# Mutations in a minibinder against a DUF3841 domain-containing protein

The target was the DUF3841 domain-containing protein from a Lentisphaerota bacterium.

Target sequence: MKGQTEPTNSWDWMELLREHPEKASECPCWGEFSPVEWMMILEMHPQFADKCPWEEFDGYSWSTLLRSQPQFADKCNWDELDGAYWWWLLDKQPQFADRCAWEKLSGHDWALVLNFMPEAVKHCRWETLSAQDWSELLRMHPQFADKCQCWDEFTEYDWEWLKEFQEQLVDKYRRISDE

Starting binder sequence: MFKWLIKKLVKLAFKLIGVSGEISEEVLEKIYDLAKKAAEEAENDEEIDELVDEVVEILKENGLVKSPYQVKRAKKLFSRIFRALKKSYQKKKQ

The two are predicted to dock like this:
Amino acid sequence: MKGQTEPTNSWDWMELLREHPEKASECPCWGEFSPVEWMMILEMHPQFADKCPWEEFDGYSWSTLLRSQPQFADKCNWDELDGAYWWWLLDKQPQFADRCAWEKLSGHDWALVLNFMPEAVKHCRWETLSAQDWSELLRMHPQFADKCQCWDEFTEYDWEWLKEFQEQLVDKYRRISDE
Amino acid sequence: MFKWLIKKLVKLAFKLIGVSGEISEEVLEKIYDLAKKAAEEAENDEEIDELVDEVVEILKENGLVKSPYQVKRAKKLFSRIFRALKKSYQKKKQ
């Protein structure tokens, strides 16, 4: 029933504060904002950071906030970031590569990271990648095929997934793996 | 008023999933409608899971998720988003 001029919940207040930060003193729910709401507020208005319960942030909120507000890195619980959050963060803020938990990246995550940060390949431990990881990685980056030592573990699905984009790798390596 | 926020969260989820194609406005609207139901109507986690399954099926039907990693990530991310929306929206009713 209330219009946009009368916020009635924390979401309404978050939306209002994004456009009208001067109304901060009128906000009754600073203690009720969820991490997602805090992320949305601080994305535009980092001056409200002193009110933020950083211990409640998770990898989704951290990766998204640090994309636009990298100065909050000192507050970040880096253990909350998994592989999906790392490529998302590094796409915008590559300086955080020095903090990256590279072992958390799936083959899909590696395929995405190597599109914009090819030098990250030096952090890839080839032996830790599963057959599924390899099918995802080689589908986008066939030049790493000679690093794969688990062709005999590829399922029919892994071969078909790779074949869609890299038929020449399937022709070459499926024959070798049968030998 | 939920719409711009939900669309922003959904677009972020698509990027984190690594979807296989371009997202049409039609697909975005369908997912928005499911997110709105999760925020406003879902009473328990089982209803959330059903709405998430509908999202995943929409993504599959539109060729946006194909690999098992994409499917697993979509389920995880949309489950997280829908639970957060439900908790925040319905909390004010108390």

All structures and binding outcomes described here were predicted by computation, and none was measured experimentally.

## 1. L12N

L12N scored above the starting design and became the running best. The leucine, in binder helix 1, had rested against target T64 and W88, whereas asparagine retained only W88. A smaller, polar side chain may suit this spot, although contacts also shifted elsewhere, including a new backbone hydrogen bond from binder Y89 to target N9.

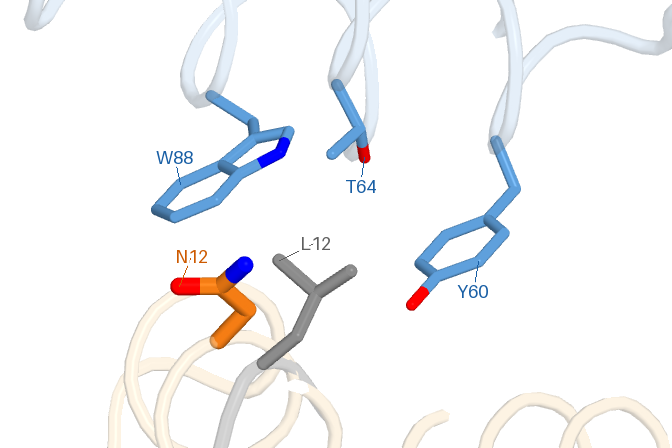
Binder mutation L12N, with the old side chain in gray, the new one in orange and target Y60, T64 and W88 in blue. Only one of the repeated predictions is pictured each time, with dashes for its possible hydrogen bonds; the discussion ignores those that don't recur across predictions.

## 2. K15G/K66R/K93A

K15G/K66R/K93A left predicted binding essentially unchanged and was not kept. Glycine at binder position 15 gave up most of the contact with target W88 but removed a positive charge near target R67, possibly an even trade. Binder R66 reproduced the lysine's interactions with target W161 and E164, and A93 lost contact with target P28.

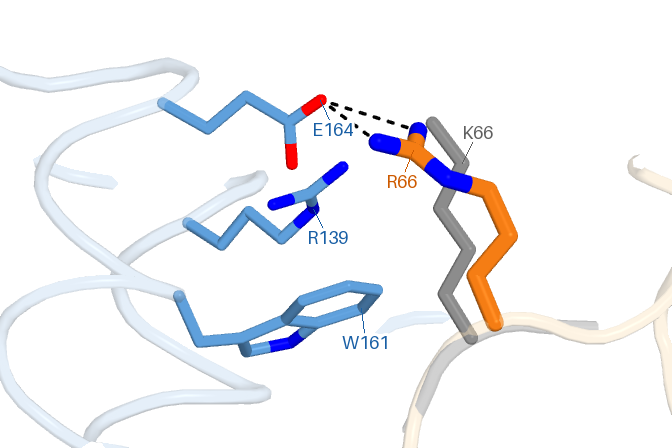
Binder mutation K66R with target R139, W161 and E164.

## 3. Y69S/A84E

Predicted binding was far stronger with Y69S/A84E, and both helix 4 mutations were carried forward. Binder Y69 had spread over target S106, H108, Q132 and E136 and hydrogen-bonded to D133. The much smaller serine stayed against target H108 and hydrogen-bonded to Q132 and E136.

Binder E84 kept the alanine's contact with target V36 and added hydrogen bonds to target S34 and the V36 backbone. A carboxylate plausibly suits this site because backbone amides at the start of a helix often lack partners. Neither mutation was tested alone.

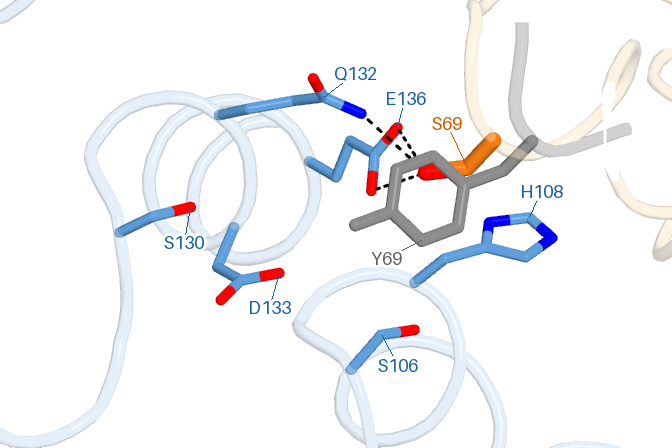
Binder mutation Y69S with target S106, H108, Q132, D133 and E136.

## 4. K8Y

K8Y was predicted to be tolerated, without a gain, and the running best stood. Tyrosine preserved the contact with target M40 but lost the salt bridge to target E43, which suggests that this ion pair was dispensable.

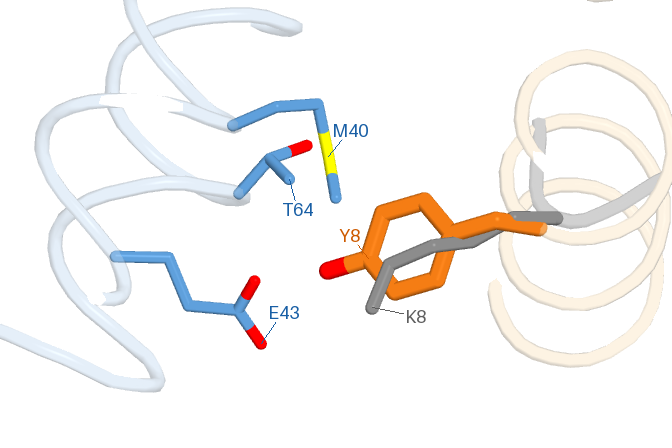
Binder mutation K8Y with target M40, E43 and T64.

## 5. F2L/L5R

F2L/L5R scored far below the running best and was discarded. Binder F2 had lain against target W11, D12, M14 and E15, and binder L5 against target M14, V36 and M40. The mutant could not be placed reliably on the target, so its contacts were unknown. Burying arginine in that hydrophobic patch is a likely cost, though losing the aromatic ring may also have mattered.

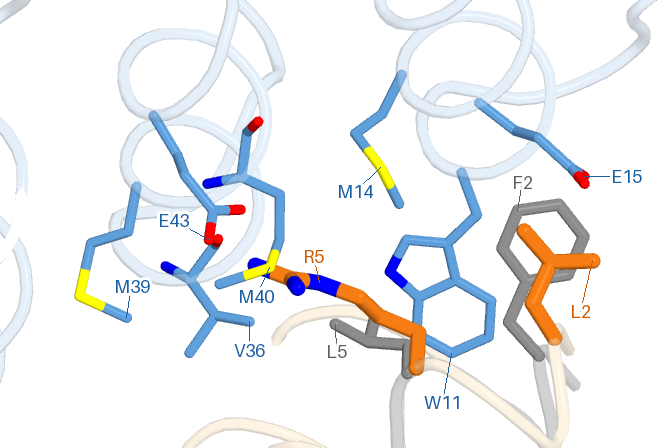
Binder mutations L5R and F2L laid onto the earlier design's pose, with target W11, M14, V36 and M40.

## 6. G18K/S88K

The predicted effect of G18K/S88K was neutral, and the pair was not adopted. Binder K18 reached from a loop to target W87 and L112. Binder K88 exchanged the serine's hydrogen bond to target W11 for bonds to target S10 and the E32 backbone, plus a salt bridge with E37. Losses elsewhere, including the hydrogen bond from binder K92 to target S10, may have offset these additions.

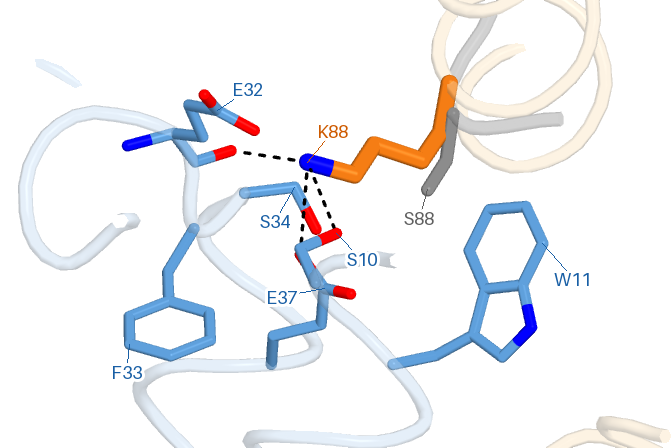
Binder mutation S88K with target S10, W11, E32 and E37.

## 7. W4R/S67T

W4R/S67T weakened predicted binding and was dropped. Binder W4 had covered target M14, R18 and M40, while arginine found no lasting partner. Binder T67 stayed against target W161 and gained a hydrogen bond to target E136 and a backbone hydrogen bond with Y157. The loss of tryptophan's broad nonpolar surface probably outweighed those gains.

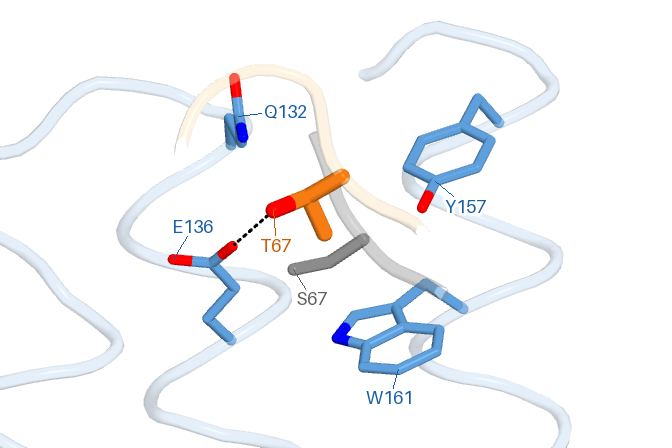
Binder mutation S67T with target Q132, E136, Y157 and W161.

## 8. F2Y/E84D

F2Y/E84D was predicted to be severely damaging and was not retained. Binder Y2 kept target W11 and hydrogen-bonded to D12, but no longer met M14 or E15. Binder D84 still touched target V36, yet lost the hydrogen bonds to S34 and the V36 backbone. Aspartate has glutamate's charge but is one methylene shorter, and it may have been unable to reach them.

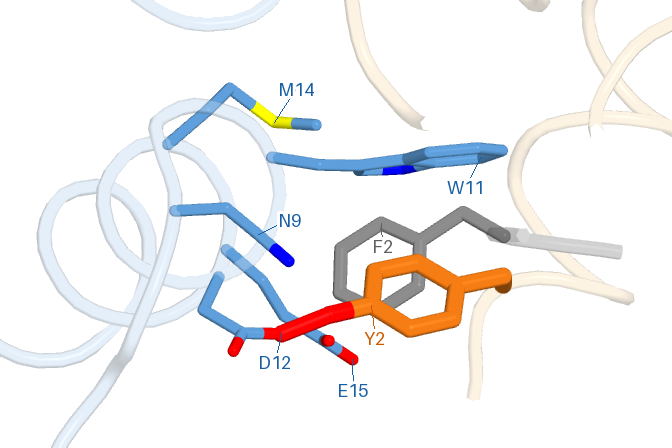
Binder mutation F2Y with target N9, W11, D12, M14 and E15.

## 9. K15G/G18K/K92I

K15G/G18K/K92I had a positive predicted effect and became the running best. Binder position 15 only grazed target W87 and W88 before and after, and binder K18 again reached target W87 and L112. Binder I92 remained against target N9 and W11 while giving up the lysine's hydrogen bond to S10 and salt bridge with E37.

K15G and G18K had each appeared in neutral mutants, so a nonpolar residue beside target W11 is a plausible source of the gain. K92I was not isolated, however, and the combination may have been needed.

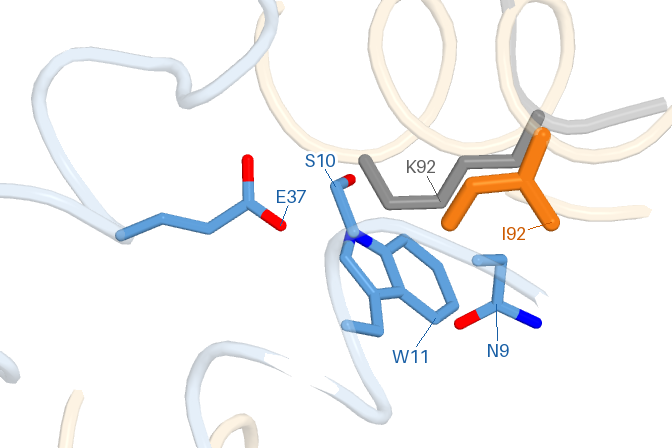
Binder mutation K92I with target N9, S10, W11 and E37.

## 10. F2Y

F2Y alone scored level with the running best and was not kept. The ring stayed on target W11, and its hydrogen bond to target D12 brought no evident benefit. Although the background had changed, this pointed to E84D as the main liability in mutant 8.

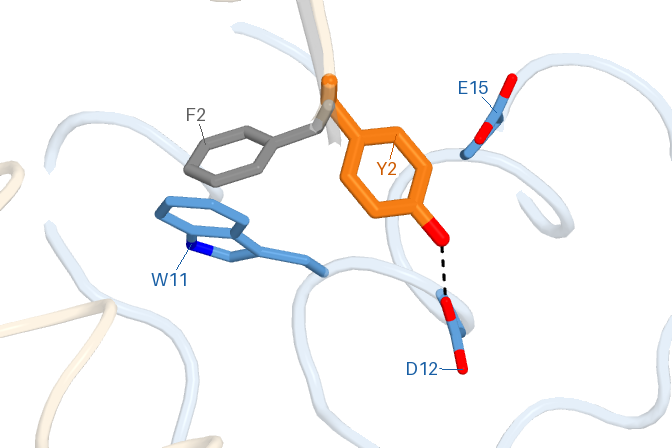
Binder mutation F2Y with target W11, D12 and E15.

## 11. L16Y/K91Y

With L16Y/K91Y, predicted binding was far weaker, and the running best was unchanged. Binder L16 had nestled among target Y60, A84, Y85 and W88. Tyrosine lost Y60 and kept the rest, perhaps because its rigid ring fitted the pocket poorly. Binder Y91 lay against target E32 and hydrogen-bonded to it, where lysine had bonded to its backbone. Binder S88 also lost its hydrogen bond to target W11. These modest changes did not fully explain so large a drop.

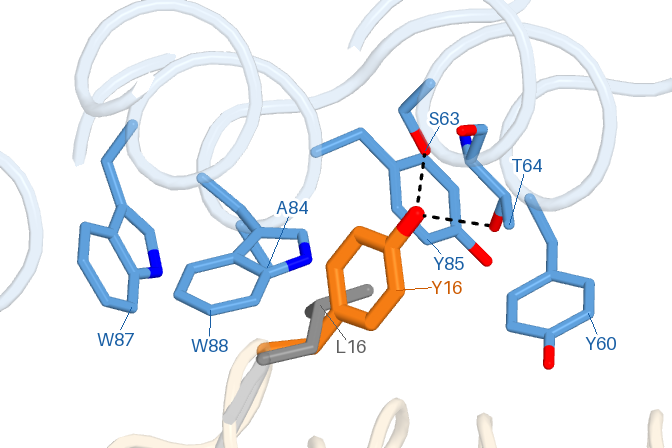
Binder mutation L16Y with target Y60, A84, Y85, W87 and W88.

## 12. G15W/P68H

The predicted effect of G15W/P68H was negative, so both mutations were discarded. Binder W15 made fuller contact with target W88 than glycine had. Binder H68 kept target Y157 and added a backbone hydrogen bond with it, but lost the proline's contact with target Q132. Proline may have steadied the start of binder helix 4, though the contacts alone gave no clear cause.

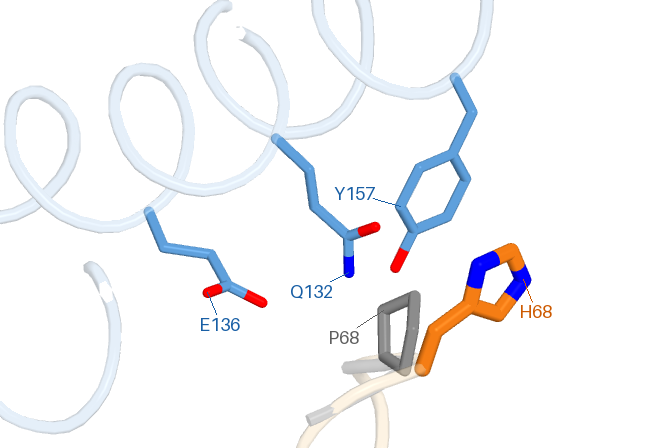
Binder mutation P68H with target Q132, E136 and Y157.

## 13. L16V/Q70P/L85Q

L16V/Q70P/L85Q scored far below the running best and was rejected. No dependable model of the complex emerged. Binder L16 had occupied the pocket lined by target Y60, Y85 and W88, whereas binder Q70 and L85 had only brushed target H108 and W11, respectively. Valine may have underfilled the pocket, proline may have distorted helix 4, and glutamine may have loosened the binder's own core. These possibilities could not be separated.

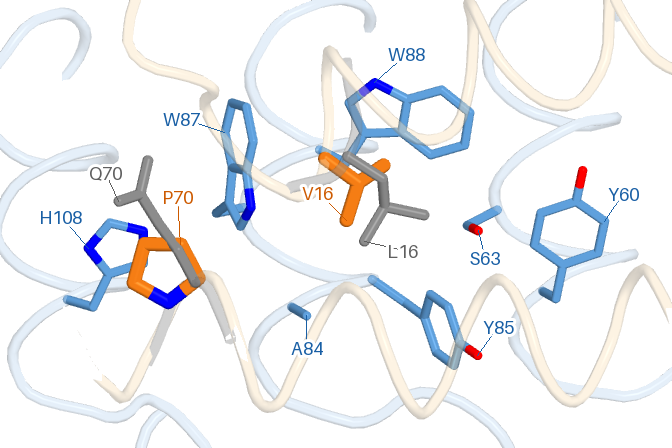
Binder mutations L16V and Q70P laid onto the earlier design's pose, with target Y60, Y85, W88 and H108.

## 14. L5M/L16I

L5M/L16I was predicted to be advantageous and became the running best. Binder M5 kept target M14 and V36 and exchanged M40 for W11. Binder I16 preserved the leucine's contacts, including the backbone hydrogen bond to target W87. Nearby, binder L9 gained target M40 and a backbone hydrogen bond with target Y60, which binder N12 now also touched. Together, these conservative mutations may have seated helix 1 more snugly.

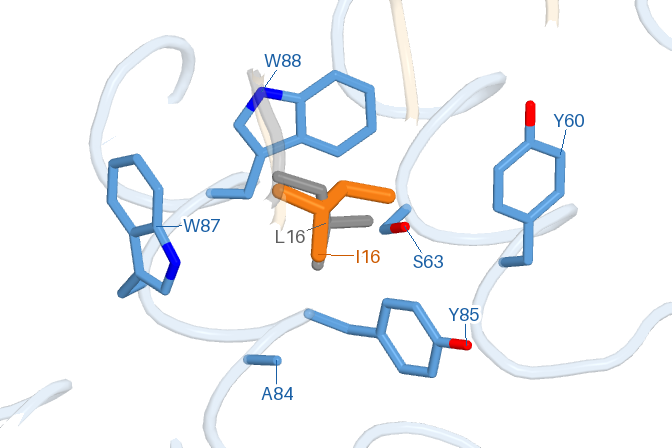
Binder mutation L16I with target Y60, A84, Y85, W87 and W88.

## 15. K66R/K91Y

K66R/K91Y made no appreciable difference to predicted binding and was not adopted. Binder R66 stayed on target W161 and gained a salt bridge with E164, perhaps offset by its approach to the like-charged target R139. Binder Y91 hydrogen-bonded to target E32, which lysine had scarcely reached. The tolerance of K91Y here suggested that L16Y was the main cost in mutant 11.

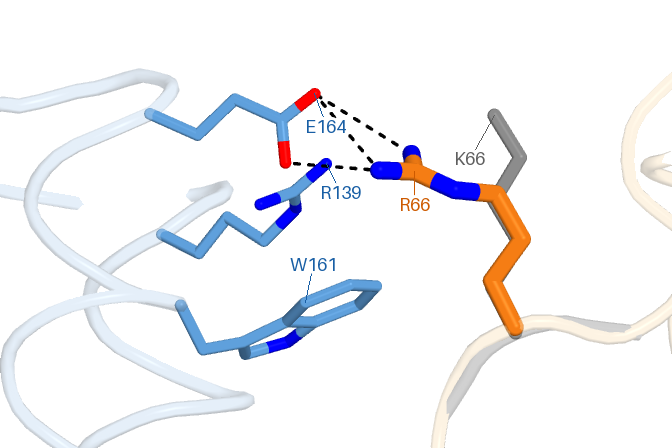
Binder mutation K66R with target R139, W161 and E164.

## Final design and the target's preferences

Mutant 14 was the best overall. It carried L5M/L12N/K15G/L16I/G18K/Y69S/A84E/K92I, scored far above the starting design and had a confidently predicted interface.

Final binder sequence: MFKWMIKKLVKNAFGIIKVSGEISEEVLEKIYDLAKKAAEEAENDEEIDELVDEVVEILKENGLVKSPSQVKRAKKLFSRIFRELKKSYQKIKQ

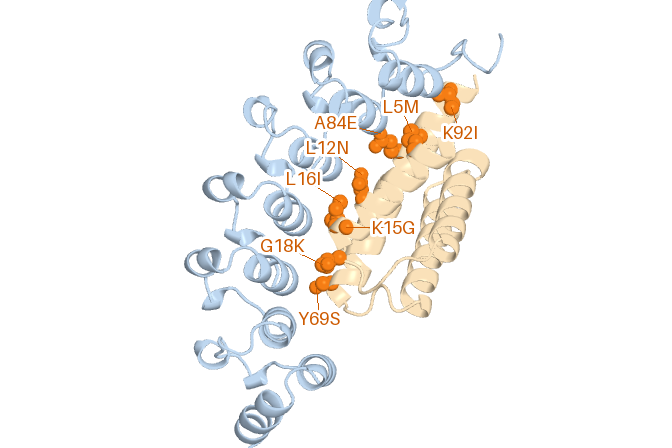
The final complex, with the target in pale blue, the binder in pale orange and side chains that differ from the start as orange spheres.

The predictions favored a largely hydrophobic face on binder helix 1. Aromatic residues at positions 2 and 4 and methionine or leucine at 5 covered the patch around target W11, M14 and M40. Isoleucine or leucine at binder position 16 suited the pocket of target Y60, Y85 and W88, while asparagine was preferred to leucine at binder position 12.

On helix 4, the favored designs combined a small hydrogen-bonding residue at 69, facing target E136, with glutamate at 84, reaching target S34 and the V36 backbone, and isoleucine at 92, beside target W11. Binder R73, K76 and R80 formed salt bridges with target D109, D82 and D58, respectively, but were never varied.

The predictions argued against arginine at binder positions 4 and 5, tyrosine at 16 and aspartate at 84, and less clearly against replacing P68 or introducing proline at 70. All of these cautions were inferred from combined mutations. Extra hydrogen bonds or salt bridges at binder positions 2, 66, 88 and 91 brought no predicted gain, so hydrophobic fit and well-placed polar groups appeared to matter more than simply adding contacts.